# Sequential edits to an antibody Fv against a Tindallia anti-sigma factor antagonist

The target is an anti-sigma factor antagonist from Tindallia: MNYEIQNGVLTFKFQYNPTASNINEFLKYMYQIIDTKEIYDEVVMDFSEVQYVDSTGITFLIGIYRYLSKMKKSFRIINARKEIVDLFEIVNMTNLFQVNY

The starting Fv, numbered sequentially along each chain, is: VH: EVQLVESGGGLVQPGGSLRLSCAASGFTISDYEMHWVRQAPGKGLEWVASISTLFRLDYYADSVKGRFTISADTSKNTAYLQMNSLRAEDTAVYYCARTAGVFSLDLYLDYWGQGTLVTVSS VL: DIQMTQSPSSLSASVGDRVTITCRASQSISNYLAWYQQKPGKAPKLLIYSASTLQSGVPSRFSGSRSGTDFTLTISSLQPEDFATYYCQQGYILNLGILTFGQGTKVEIK

Predicted complex (target, then binder):
């Protein structure tokens, strides 16, 4: 997973699928960067290399959203495959934050 | 075997403070959301507070915001409720409970402790 | 905030009766509703979660159902051990982790 901060946007690019096998490493890495002293108002997750999300991955994304919402930061997902966007619509995540193709 | 044991209840004067403990066994509290639910004598159940240590989340009922603080010590597998500026209406049995898991969309409480009584009286 | 309106507040019934208790959510909670049974001096016991799923060890005479924001607990044939107070609870994670209980329904011997 890589990150950058540009123009008040913190972007994470996922190089692996967010699944039960890697969620703890993702949480550790992301929370270190989210707590940075650099100024940003929005977190974006780039799903261009993500092919699959399991139920643990879904609840991980919801957990990050809940934390960012408490911190008054916006959250969205970009470059998601159709199958992933459809899954997120079924579980009502798209009611909370924007998920783009 | 899953067990939750509350302690720290007692008699306290209005304006006083009390700290409740919920010692957990048979599971690791960081894998779950931990909750406090109270019941005043002859009344219904009222949700009080919750914590997820994994996601760094804590929530409070409006009736206790600013007065109560939920916390956890994962090394002791124990959740806490610090209660300050206590009022007569805080008199209740306080239950500790857990959800089915921190990776769940459905926040139902599958295990409960037996409760600890807090009485706020002059 | 989501409010849970539970009815009736109490009812009287005989052994063998069919008992129905309802909860209405003030907004959509999907199927994330639980039912609890509580006997005097005891902690609540989970009966049903996800609106209709029985917890392990709960007798099959208990059932739950959903229609939109209306939820129903049914006891098909009331037994002596079923005289208790019943609570519904919403637990929709997207409601910011806040739980809301209904006010309870006391089921008494007629």
């Amino acid at each position: 997973m890589n990150y950058e901060i540009q123009n008040g946007v913190l972007t994470f690019k996922f190089q692996y699928n967010p699944t039960a096998s890697n969620i703890n490493e993702f949480l550790k890495y992301m929370y270190q960067i989210i707590d940075t002293k650099e100024i940003y108002d929005e977190v974006v997750m780039d799903f261009s290399e993500v092919q699959y999300v399991d139920s643990t991955g879904i609840t991980f994304l919801i957990g990050i959203y809940r934390y960012l919402s408490k911190m008054k930061k916006s959250f969205r997902i970009i470059n998601a495959r159709k199958e992933i966007v459809d899954l997120f619509e079924i579980v009502n995540m798209t009611n909370l934050f924007q998920v783009n193709y | 075997e899953v067990q939750l044991v509350e302690s720290g209840g007692g008699l306290v004067q209005p304006g006083g403070s009390l700290r409740l403990s919920c010692a957990a066994s048979g599971f690791t509290i960081s894998d779950y959301e931990m909750h406090w639910v109270r019941q005043a004598p002859g009344k219904g159940l009222e949700w009080v507070a919750s914590i997820s240590t994994l996601f760094r989340l804590d929530y409070y009922a409006d009736s206790v915001k600013g007065r109560f603080t939920i916390s956890a010590d994962t090394s002791k597998n124990t959740a806490y409720l610090q209660m300050n500026s206590l009022r007569a209406e805080d008199t209740a049995v306080y239950y500790c409970a857990r959800t089915a898991g921190v990776f769940s969309l459905d926040l139902y409480l599958d295990y409960w402790g037996q409760g600890t009584l807090v009485t706020v009286s002059s | 905030d989501i409010q849970m309106t539970q009815s009736p507040s109490s009812l009287s019934a005989s052994v063998g009766d069919r008992v129905t208790i309802t909860c209405r959510a003030s907004q959509s909670i999907s199927n994330y509703l639980a039912w609890y049974q509580q006997k005097p001096g005891k902690a609540p016991k989970l009966l049903i979660y996800s609106a209709s799923t029985l917890q392990s060890g709960v007798p099959s005479r208990f059932s739950g159902s959903r229609s939109g924001t209306d939820f129903t607990l049914t006891i098909s044939s009331l037994q002596p051990e079923d005289f208790a107070t019943y609570y519904c609870q919403q637990g929709y994670i997207l409601n910011l982790g806040i739980l809301t209980f209904g006010q309870g329904t006391k089921v008494e011997i007629k």

All structures and binding effects below are model predictions, and experiments could show otherwise.

Trial 1. The edits are VH F103->I / VL G97->N. VH F103 rests against target I23, T56, T59 and F60, while VL G97 only grazes target R66. Predicted affinity is lower than for the starting design, which remains the template. The asparagine hydrogen-bonds to target R66, but the isoleucine just brushes target S55 and T56, and VH L105 leaves target T59. Losing the ring's broad contact probably outweighs the new bond.

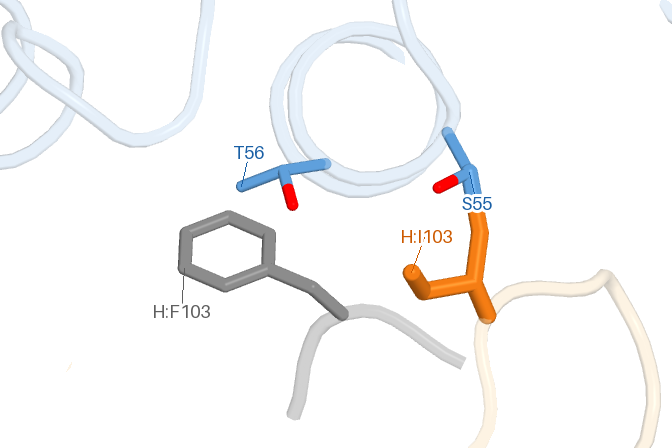
VH F103->I near target S55 and T56, with the old binder overlaid on the new pose (old side chain gray, new orange, target blue). These views use one predicted model apiece and draw its polar contacts as dashes; some don't hold up in repeat predictions, and the text doesn't count them.

Trial 2. VH F55->Y adds a hydroxyl to a ring that lies against target L27, F60 and G63, at a position with a backbone hydrogen bond to target Y31. The variant is less likely to bind, by the model. Tyrosine keeps these contacts and bonds to the backbone of target T59, while VH F103 loses target F60. Burying a hydroxyl in this largely nonpolar site may cost more than the bond returns.

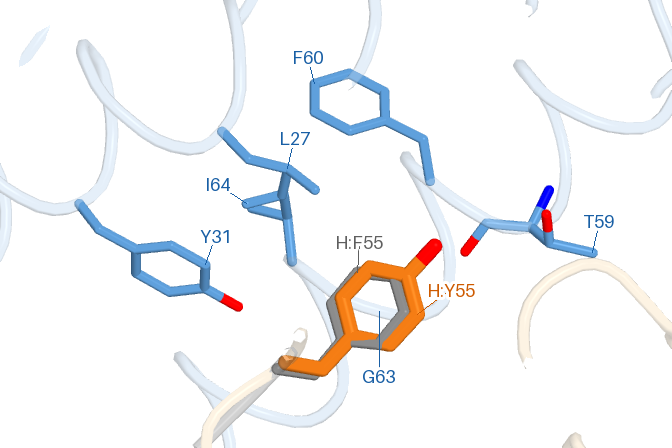
VH F55->Y among target L27, Y31, T59, F60, G63 and I64.

Trial 3. VH Y59->R / VL I93->L replaces a tyrosine that skims target R66 and an isoleucine that contacts target I62 and R66. Predicted affinity falls. The leucine retains target I62, but the new arginine sits close to target R66, whose salt bridge with VH E33 disappears. Charge repulsion is a plausible cause, although neither edit is tested alone.

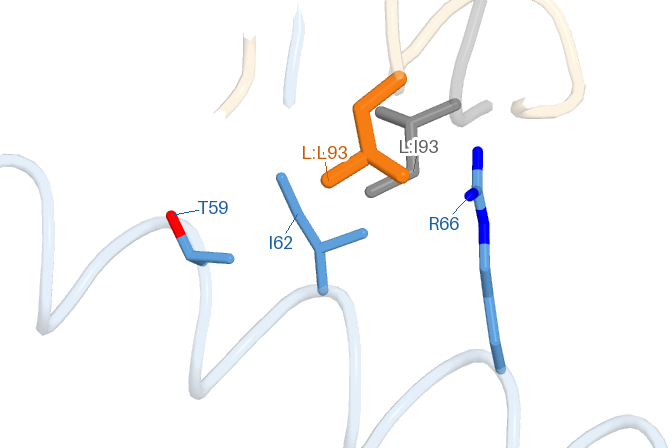
VL I93->L beside target T59, I62 and R66.

Trial 4. In VH L57->P / VH Y59->S, the original leucine lies against target R66 and Y67, and the tyrosine lightly touches R66. By the model, this design is far less likely to bind. No reliable complex emerges, so new contacts cannot be assigned. Proline may distort CDR-H2, and both edits trim side chains that face the target.

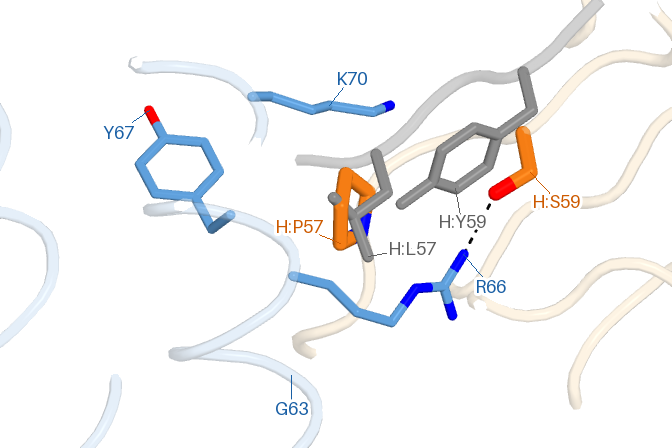
VH L57->P / VH Y59->S with target G63, R66, Y67 and K70.

Trial 5. VH D58->E lengthens a residue that holds target K70 through a salt bridge and a backbone hydrogen bond. Predicted affinity is essentially unchanged, and the template keeps aspartate. Glutamate preserves the salt bridge, while the backbone bond to target K70 passes to VH R56. The negative charge appears to matter more than its exact reach.

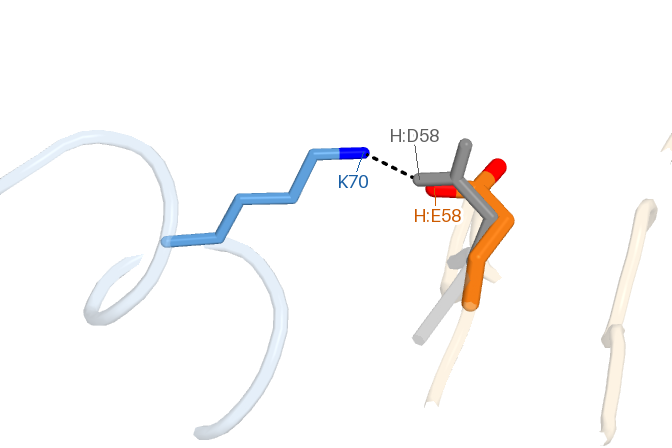
VH D58->E next to target K70.

Trial 6. The edits are VH R56->W / VH S104->L. The arginine lies along target Y31 and Y67 and pairs with target D35, whereas the serine scarcely reaches target T59. Predicted affinity is much lower, and the model cannot place the Fv with confidence. Tryptophan cannot form the salt bridge, and either larger residue might crowd the interface.

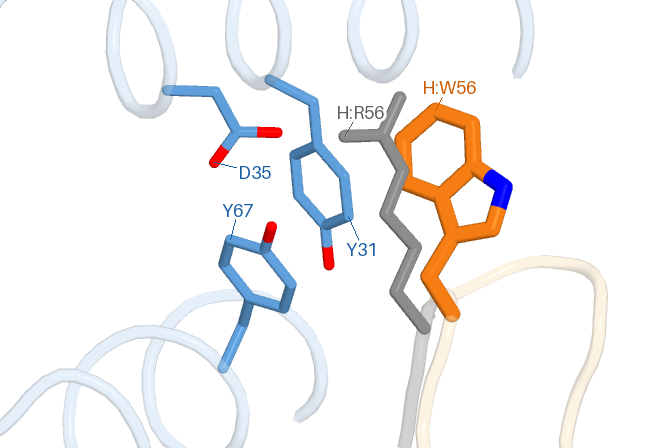
VH R56->W with target Y31, D35 and Y67.

Trial 7. VH F55->W / VH L105->Y enlarges both the ring seated on target L27, F60 and G63 and the leucine touching target T59. The model rates binding as less likely. Tryptophan adds target T59, tyrosine shifts to target I58 and I62, and VH F103 loses target F60. The extra bulk may disturb neighboring packing, though the two effects cannot be separated.

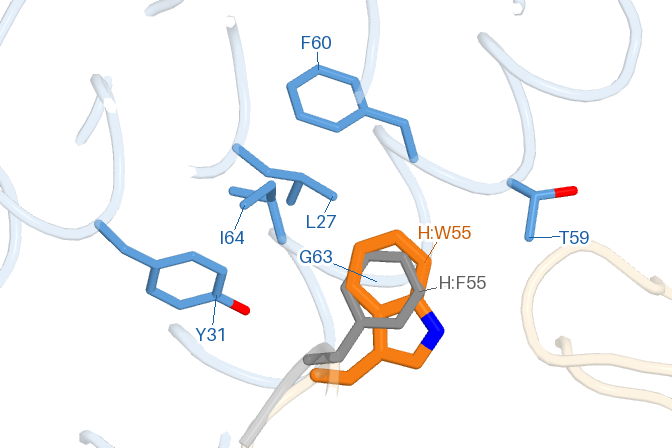
VH F55->W among target L27, Y31, T59, F60, G63 and I64.

Trial 8. VH F55->M puts a flexible chain in place of the ring that meets target L27, F60 and G63. Predicted affinity drops sharply. Methionine misses target F60, and the salt bridge from VH E33 to target R66 and the backbone bond from VH D58 to target K70 are also lost. A rigid phenyl ring probably fills this site better and steadies the surrounding interface.

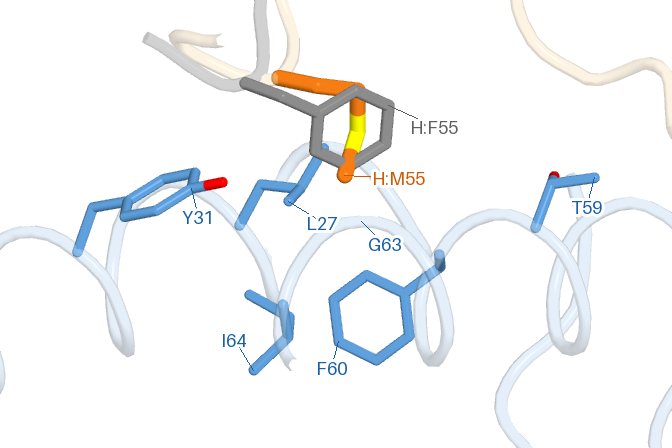
VH F55->M with target L27, Y31, T59, F60, G63 and I64.

Trial 9. In VH L54->V / VL L96->M, the VH leucine contacts target L27 and the VL leucine grazes target R66. The design is more likely to bind, by the model, and becomes the template. Valine only brushes target L27 and Y31, VH F103 now reaches L27, and methionine settles against target Y65 and R66. The gain could reflect more room for VH F103, the methionine's longer reach, or both.

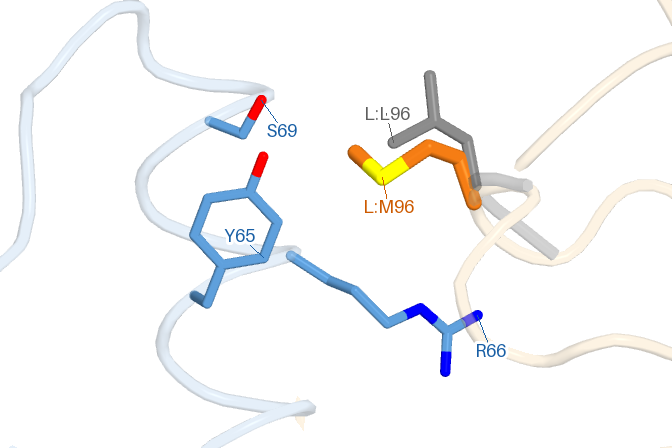
VL L96->M beside target Y65, R66 and S69.

Trial 10. VH F55->M / VH F103->Q replaces two rings that together cover target I23, L27, T56, T59, F60 and G63. Predicted affinity is far lower than the new template's. Methionine keeps its position's contacts this time, but glutamine retains only target T56, and VH E33 loses its salt bridge to target R66. A polar amide seems poorly suited to this patch, and the methionine edit is already unfavorable alone.

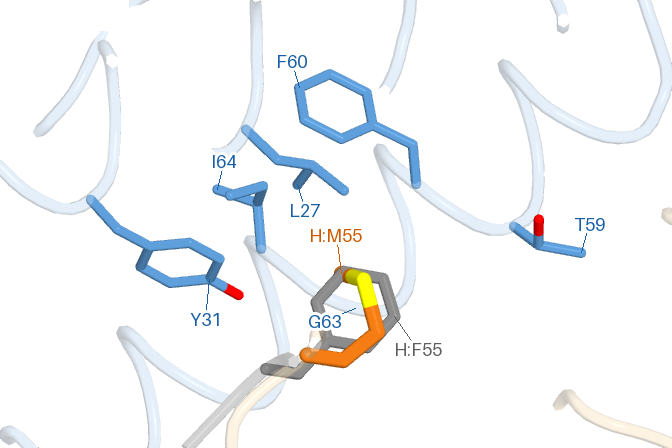
VH F55->M amid target L27, Y31, T59, F60, G63 and I64.

Trial 11. The edits are VH F55->Y / VL Y92->K. The phenylalanine sits on target L27, F60 and G63, and VL Y92 makes glancing contact with target N92. Binding is much less likely, by the model. The new tyrosine bonds to the backbone of target T59 and F60, but lysine finds no lasting partner, VH F103 loses target F60 and VH L105 loses target T59. Added hydrogen bonds again seem not to repay disturbed packing.

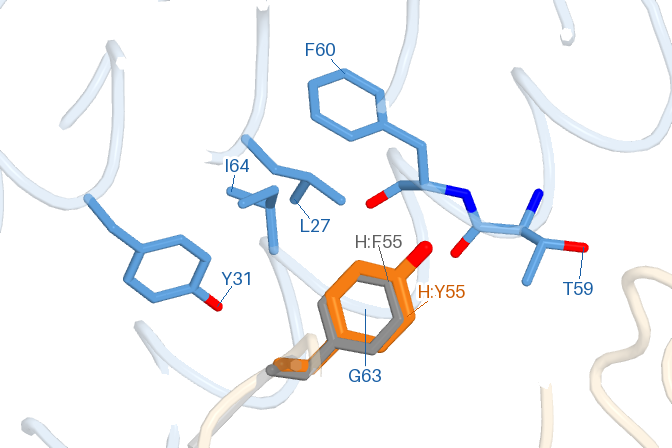
VH F55->Y with target L27, Y31, T59, F60, G63 and I64.

Trial 12. VH R56->K alters the residue that lies along target Y31 and Y67 and forms a salt bridge with target D35. Predicted affinity is higher, and the edit joins the template. Lysine has the same partners, so the contacts do not explain the gain. Its smaller charged group may fit more easily beside the tyrosines.

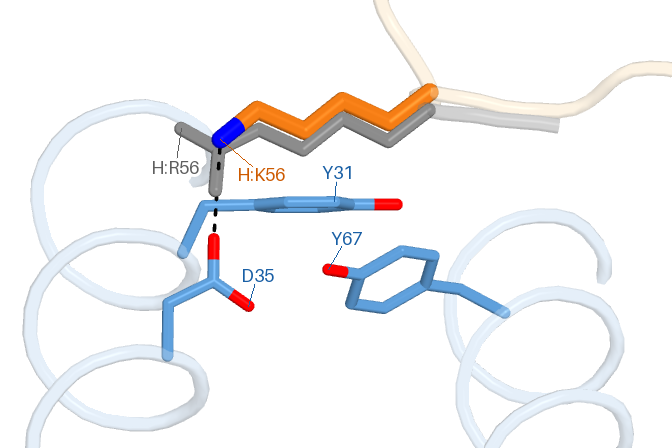
VH R56->K beside target Y31, D35 and Y67.

Trial 13. In VH T53->V / VH F103->L, the threonine has no persistent target contact, while the phenylalanine spans target I23, L27, T56, T59 and F60. The model finds this variant far less likely to bind. Valine also stays clear of the target, leucine reaches only target T56 and T59, and VH L105 loses T59. The shrunken hydrophobic contact is the likelier cause.

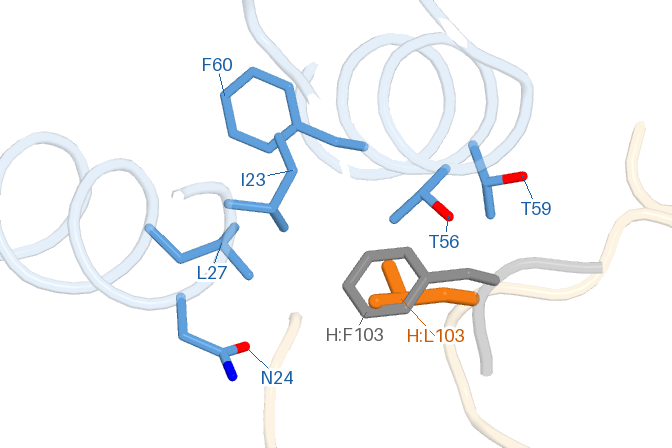
VH F103->L with target I23, N24, L27, T56, T59 and F60.

Trial 14. VH F103->L alone replaces the ring covering target I23, L27, T56, T59 and F60. Predicted affinity is again much lower. Leucine holds only target T56, while VH Y59 loses target K70 and VL Y92 loses a hydrogen bond to target N92. This edit suffices for a large penalty, suggesting that the site needs aromatic breadth as well as hydrophobicity.

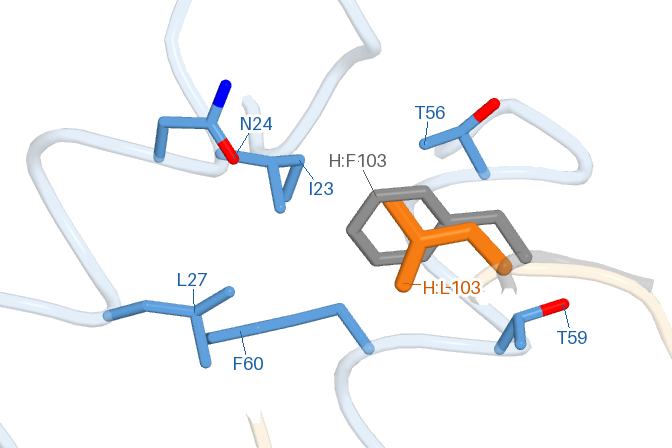
VH F103->L near target I23, N24, L27, T56, T59 and F60.

Trial 15. The edits are VH F55->Y / VH Y59->R. VH F55 contacts target L27, F60 and G63, and in this template VH Y59 lies against target R66 and K70, hydrogen-bonding to R66. By the model, binding is far less likely, and no dependable pose is found. A buried hydroxyl and an added positive charge near basic target residues may compound each other.

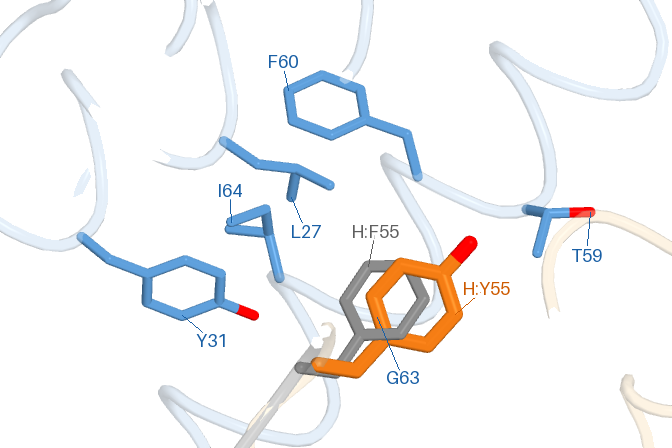
VH F55->Y amid target L27, Y31, T59, F60, G63 and I64.

Trial 16. VH L107->R / VL S30->G changes two residues without stable target contacts. Predicted affinity rises, and both edits are kept. Arginine merely grazes target T59, and glycine stays off the interface. Elsewhere, VH F55 gains target T59, VH L105 trades T59 for target S55, VL L94 gains a backbone hydrogen bond to target R66, and VH F103 loses target F60. The edited residues' own contacts do not explain the result, which may reflect a resettling of the loops.

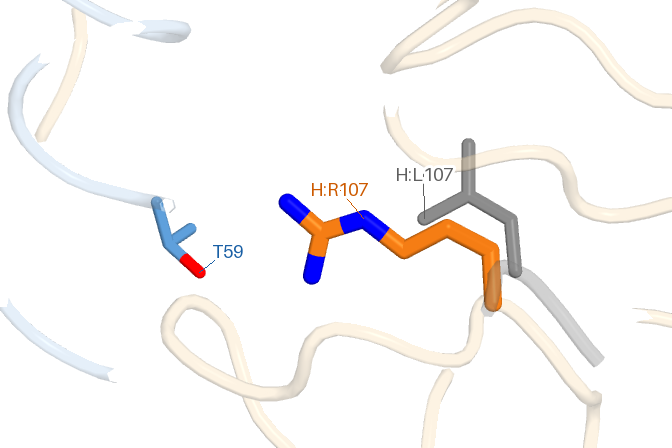
VH L107->R near target T59.

The best design carries VH L54->V / VH R56->K / VH L107->R / VL S30->G / VL L96->M. Its interface is confidently modelled, and its predicted affinity is far higher than the starting design's. Its sequence is: VH: EVQLVESGGGLVQPGGSLRLSCAASGFTISDYEMHWVRQAPGKGLEWVASISTVFKLDYYADSVKGRFTISADTSKNTAYLQMNSLRAEDTAVYYCARTAGVFSLDRYLDYWGQGTLVTVSS VL: DIQMTQSPSSLSASVGDRVTITCRASQSIGNYLAWYQQKPGKAPKLLIYSASTLQSGVPSRFSGSRSGTDFTLTISSLQPEDFATYYCQQGYILNMGILTFGQGTKVEIK

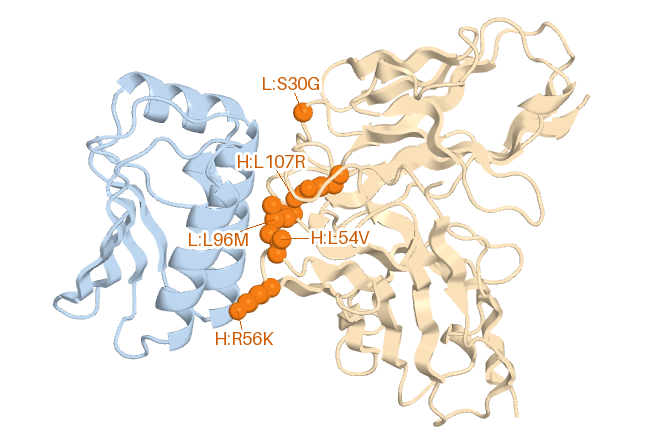
The final complex, with the target pale blue, the Fv pale orange and side chains that differ from the start as orange spheres.

Against this target, the predictions favor phenylalanine at both VH 55 and VH 103, covering the helical surface formed by target I23, L27, T56, T59, F60 and G63. They also favor complementary charges in CDR-H2: a positive residue at VH 56, preferably lysine, for target D35, and either acidic residue at VH 58 for target K70. Between these, VH L57 lies against target R66, Y67 and K70. Nonpolar side chains complete the interface, with VH L105 on target S55 and I58, and VL I93, L94 and M96 around target I62, while VL Y92 hydrogen-bonds to target N92. VH V54 with VL M96, and VH R107 with VL G30, are supported only as pairs.

The predictions disfavor tyrosine or methionine at VH 55 and leucine at VH 103. On the weaker evidence of paired edits, they also argue against tryptophan at VH 55 or 56, proline at VH 57, isoleucine or glutamine at VH 103, and arginine at VH 59 beside target R66.